Engineer: The nanobody covers a patch of helices and loops, rich in aromatic and acidic residues, on a gamma-glutamylcyclotransferase from Gammaproteobacteria.

The target is: MRANVMENSYLFVYGTLRPRSGHEMSCWLAEKSHYIGAATLKGQLYQVSYYPALVAGNEWVLGDVYACPSDVWPHLDIFEEAVGLEPEYERHLTPILLATGQWLSAWVYWYQQPTTSLKPVVGGDWLTFVNVT

The starting binder is: QVQLVESGGGLVQAGGSLRLSCAASGFPVFMLRVAWFRRAPGKEREFVAYIDRDGVTTEYTDSVKGRFTISRDHAKNTVSLQMNSLRPEDTAVYYCAKVTLRNPSNPDYWGQGTRVTVSA

This is the structural model for those sequences.
Amino acid sequence: MRANVMENSYLFVYGTLRPRSGHEMSCWLAEKSHYIGAATLKGQLYQVSYYPALVAGNEWVLGDVYACPSDVWPHLDIFEEAVGLEPEYERHLTPILLATGQWLSAWVYWYQQPTTSLKPVVGGDWLTFVNVT
Amino acid sequence: QVQLVESGGGLVQAGGSLRLSCAASGFPVFMLRVAWFRRAPGKEREFVAYIDRDGVTTEYTDSVKGRFTISRDHAKNTVSLQMNSLRPEDTAVYYCAKVTLRNPSNPDYWGQGTRVTVSA
């Protein structure tokens, strides 16, 4: 008997990687991966600049889920600066709630730097936050 | 592994212009924070210009503001430095580098450099 482990791992995205974010990386991710659906997780968003930071918290954070093949992850880790001595983000498996009501374990890039001087993203939805004038 | 190759250096008279190009391979350039550095004879490398992954967030050292423009071209997978109103003090070897936000003076990857000479 053969266990056919297609090691597509799930990725939850909440910022510049989300569909319709307007960033080239979002288009690249969409071409390389399979879109699963909208989702939420528990946390707290802050604004770093044109991109957000996610840390532990009790707010619902809105995002989207991709199923990503194994060769996507080195690119994501470079983009997120998730390697080296002082990473900006680290990825960890995290429970996320699909809009369908299904729970999944998905990789999430968690911000590793201080947020004490950063503006909170009210509502937990980065795309809405950056479109509000 | 990211590899970076500079081109476009040369000899130019003061007041002239050059466009340097940095070709990236291994990774799309929109995944990278990229900076230009330069090293004048007898000096240490100094920061010149920076472009973030969004392609619009930039930073310049004061001595080049208004004269130099960093930009990128996703289709060519390049970062460019347009250098206008060149001065003799801009004479240096120019390096393209992948930087991080936390350690901008210690790039992860360097190009081999392209020489720019500005004659009086």

With each chain numbered sequentially, rather than by an antibody scheme, how do they meet?

Analyst: All structures and binding effects here are predictions, not experimental findings. CDR1 lies against the target's helical residues M25, W28, H75, I78 and F79. CDR2 meets target Y50 and F79, while binder R33 and CDR3 face the target's loop residues E81 and E88.

Engineer: Each step is compared with the parent, the best design so far. What does R53->Q in CDR2 do?

Analyst: It is predicted to strengthen binding and is carried forward. Glutamine gives up arginine's hydrogen bond to target Y50, but still rests against F79 and bonds to its backbone. A shorter, neutral side chain seems sufficient there.

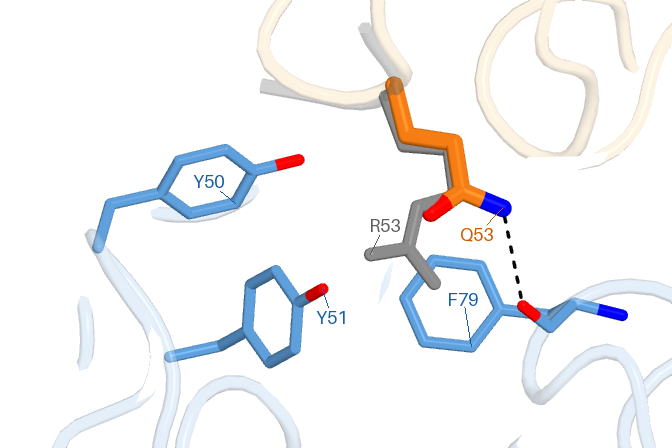
R53->Q beside target Y50, Y51 and F79, with the old side chain gray, the new one orange and target residues blue. Only one of the repeated predictions is pictured each time, with dashes for its possible hydrogen bonds; the text goes by what most predictions agree on, which may be fewer bonds.

Engineer: And R33->Y in CDR1?

Analyst: That variant is far less likely to bind, by the model, so arginine stays. R33 forms salt bridges with target E81 and E88, which neutral tyrosine cannot do. Losing them is the probable cause, although the variant has no reliable pose to inspect.

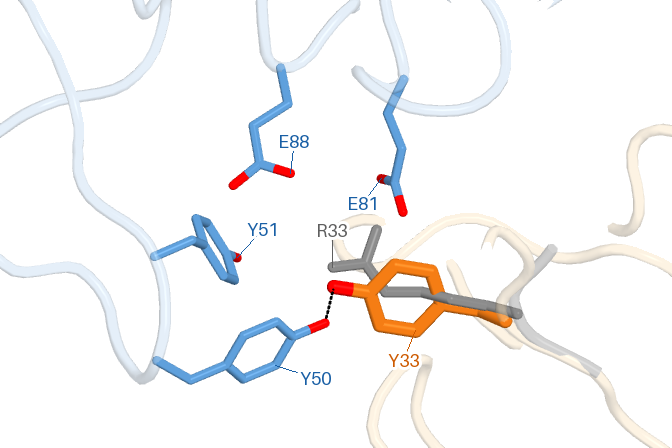
R33->Y with target Y50, Y51, E81 and E88.

Engineer: How does V99->N in CDR3 fare?

Analyst: It is far inferior by the score and is dropped. Both residues only graze target E81, so the contacts don't explain this. Perhaps valine helps shape the loop.

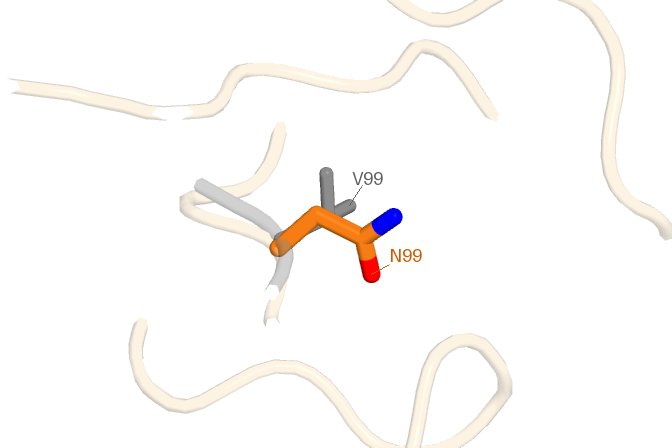
V99->N, with no target residue close enough to draw.

Engineer: What about L101->E, in the same loop?

Analyst: It is predicted to weaken binding, and the parent stands. The backbone hydrogen bond to target E81 survives, and binder P28 gains contact with target H75. But the new carboxylate lies against target E88, where like charges probably repel.

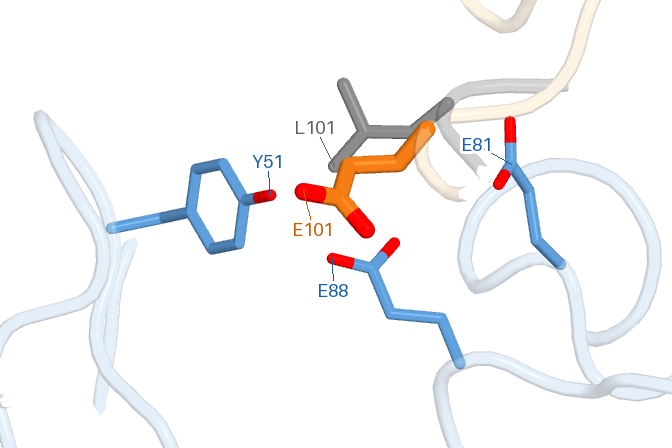
L101->E near target Y51, E81 and E88.

Engineer: What happens with P28->E in CDR1?

Analyst: This replacement is predicted to stabilize the complex and joins the parent. Proline brushes target W28 and H75, glutamate only W28. Elsewhere, binder Q53 gains a backbone hydrogen bond to target H23, and binder R102 loses contact with target E86. Any benefit may be indirect.

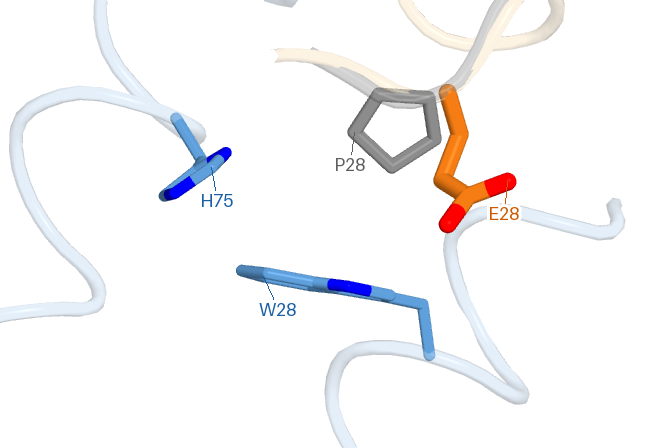
P28->E beside target W28 and H75.

Engineer: And R102->N in CDR3?

Analyst: Predicted binding is about the same, so R102 remains. Asparagine still leans on target Q113, but trades the hydrogen bond to it for one to the backbone of target E86. The two bonds may offset each other.

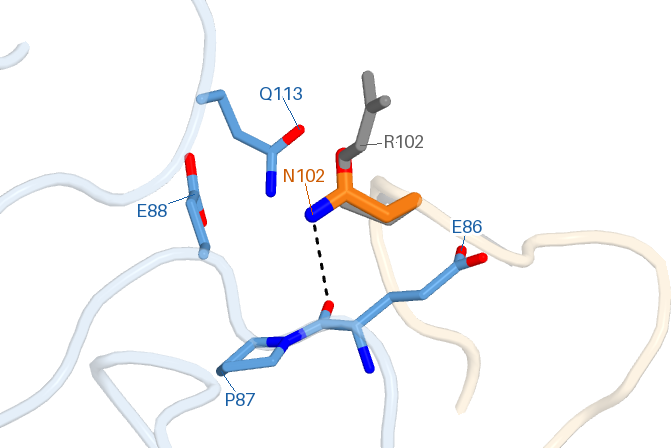
R102->N with target E86, P87, E88 and Q113.

Engineer: What does D54->L do in CDR2?

Analyst: It is predicted to destabilize the complex and is set aside. Aspartate sits against target Y50 and bonds to it through the binder's backbone. Leucine touches target H23 and Y50, and binder V56 also reaches Y50, but that hydrogen bond disappears, as does the one from binder Q53 to H23. The added packing apparently cannot compensate.

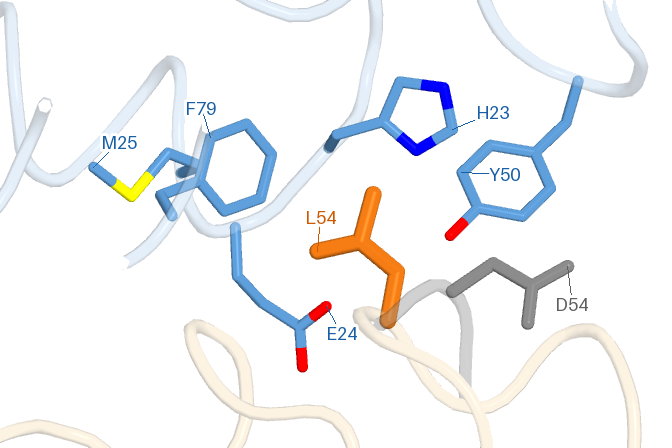
D54->L among target H23, E24, M25, Y50 and F79.

Engineer: How about L101->V in CDR3?

Analyst: The result is superior by the score and becomes the parent. Valine keeps the backbone hydrogen bond to target E81 and nestles against E88, a contact leucine makes in the starting design but lacks just before this step. A compact, uncharged side chain may fit well beside these acids.

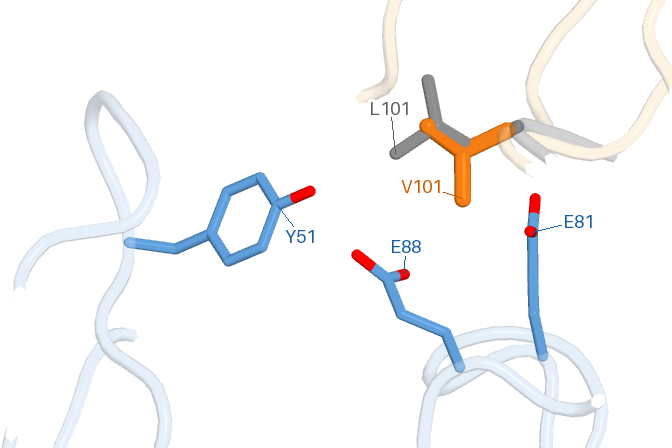
L101->V near target Y51, E81 and E88.

Engineer: And D52->S in CDR2?

Analyst: By the model, it is less likely to bind, so aspartate stays. D52 lies against target Y50 and hydrogen bonds to it, whereas the shorter serine hardly reaches it. Binder D54 also loses its backbone bond to that tyrosine, suggesting the two aspartates work together.

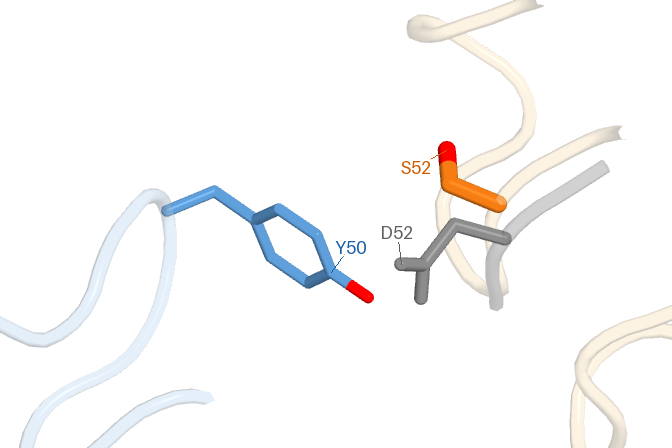
D52->S beside target Y50.

Engineer: What comes of D54->Y?

Analyst: It is predicted to weaken binding greatly and is discarded. The ring contacts target T16, H23, Y51 and F79, while binder V56 and R102 pick up target Y50 and E86, respectively. Yet binder positions 52 and 54 both let go of Y50, and their hydrogen bonds seem to matter more than the new contacts.

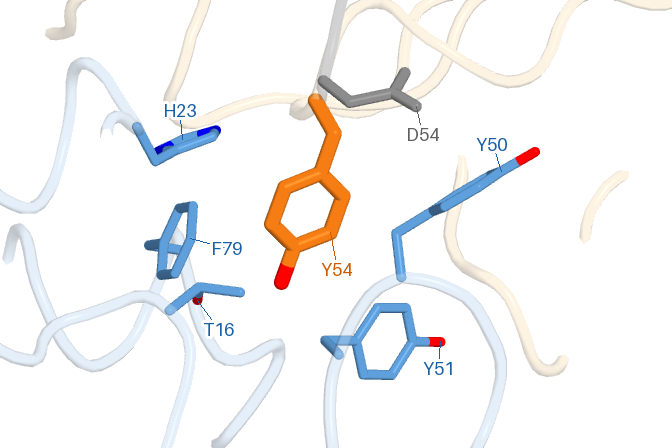
D54->Y among target T16, H23, Y50, Y51 and F79.

Engineer: How does K98->T in CDR3 compare?

Analyst: It is far inferior by the score, so lysine is retained. K98 rests on target I78, whereas threonine makes no lasting target contact. Binder H74 and R102 gain contacts with target E24 and E86, respectively, but these apparently cannot replace the reach of lysine's long hydrocarbon stem.

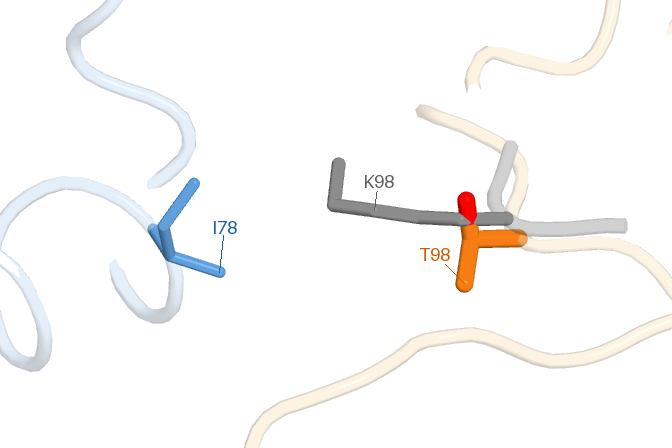
K98->T beside target I78.

Engineer: And T100->K, further along that loop?

Analyst: It is about level by the score, and the parent is unchanged. Either residue lies against target E81, and binder H74 gains contact with target E24. Lysine forms no salt bridge, which may be why its charge adds nothing evident.

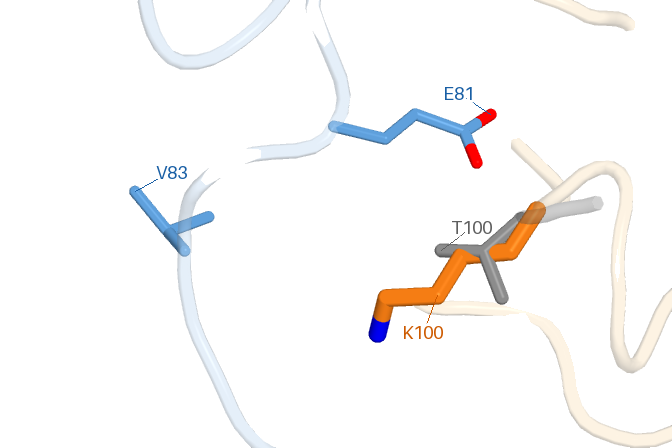
T100->K with target E81 and V83.

Engineer: What about D52->Y in CDR2?

Analyst: This step is predicted to destabilize the complex severely and is not kept. Tyrosine still touches target Y50, but the hydrogen bonds to it from binder positions 52 and 54 are gone. As with serine, the loss points to a specific polar arrangement.

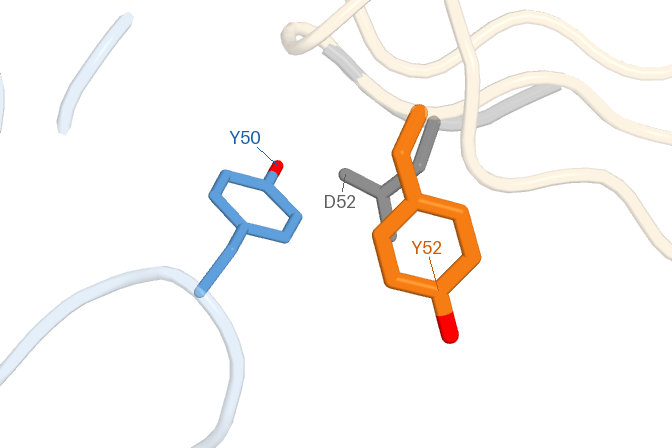
D52->Y beside target Y50.

Engineer: What does V101->I do in CDR3?

Analyst: Predicted binding hardly changes, so valine stays. Isoleucine preserves both the backbone hydrogen bond to target E81 and the contact with E88. Both side chains are nonpolar and beta-branched, and the extra carbon appears to matter little.

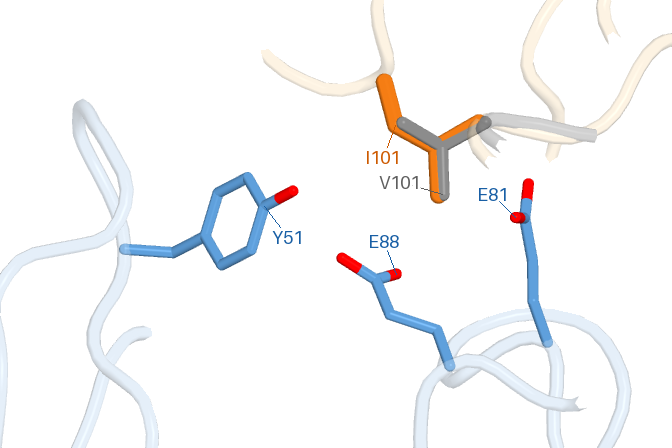
V101->I near target Y51, E81 and E88.

Engineer: And D54->K in CDR2?

Analyst: The variant is much less likely to bind, by the model, and is dropped. Lysine remains against target Y50, but neither its backbone nor binder D52 hydrogen bonds to that residue. Every replacement tried at 54 loses the backbone bond, a plausible shared cause.

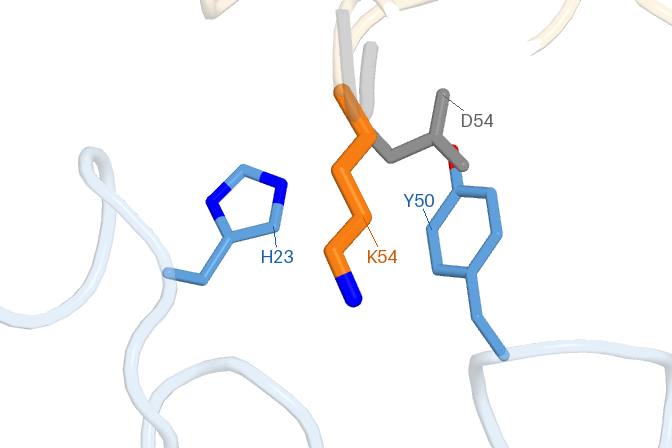
D54->K with target H23 and Y50.

Engineer: How does L32->H in CDR1 fare?

Analyst: It is predicted to weaken binding sharply, so leucine remains. L32 only skims target I78, and histidine has no consistent target contact. However, the pose shifts: binder F27 leaves target H75 and I78, and binder R33 stops packing against target E81. Leucine may support the loop from within.

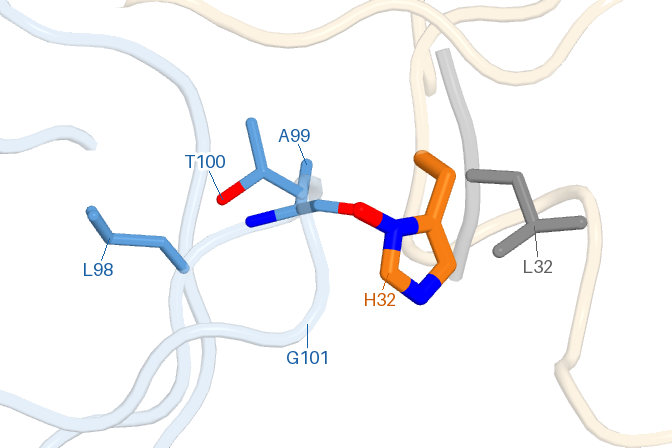
L32->H, with the old binder laid onto the new pose, near target L98, A99, T100 and G101.

Engineer: Which design ranks highest overall?

Analyst: The one carrying P28->E, R53->Q and L101->V. It is far superior to the start by the score, and its interface is predicted with confidence.

Its sequence is: QVQLVESGGGLVQAGGSLRLSCAASGFEVFMLRVAWFRRAPGKEREFVAYIDQDGVTTEYTDSVKGRFTISRDHAKNTVSLQMNSLRPEDTAVYYCAKVTVRNPSNPDYWGQGTRVTVSA

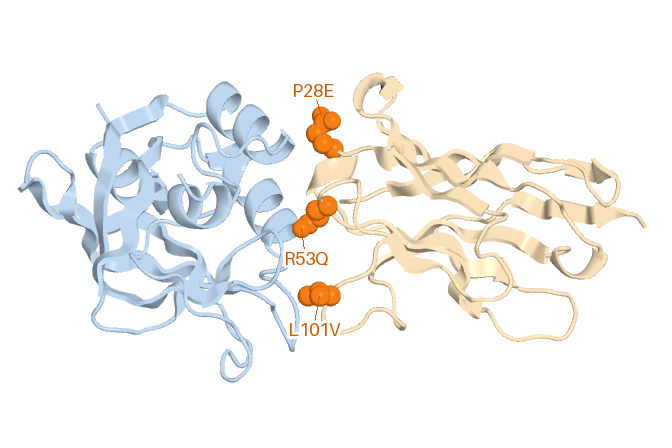
The whole final complex, target pale blue and binder pale orange, with side chains that differ from the start as orange spheres.

Engineer: What does this target want from a binder?

Analyst: The predictions favor binder R33 paired with target E81 and E88, and binder D52 and D54 holding target Y50 through hydrogen bonds. On the binder, they also favor glutamine at 53, glutamate at 28, lysine at 98, and valine or isoleucine at 101. Its hydrophobic F27, F30 and M31 cover the target's helices, though no step tests them, while positions 100 and 102 each tolerate the one alternative tried.

They argue against placing an acid beside target E88, trading the hydrogen bonds to target Y50 for bulk, or putting polar residues in place of binder L32 and V99, even though those two scarcely meet the target.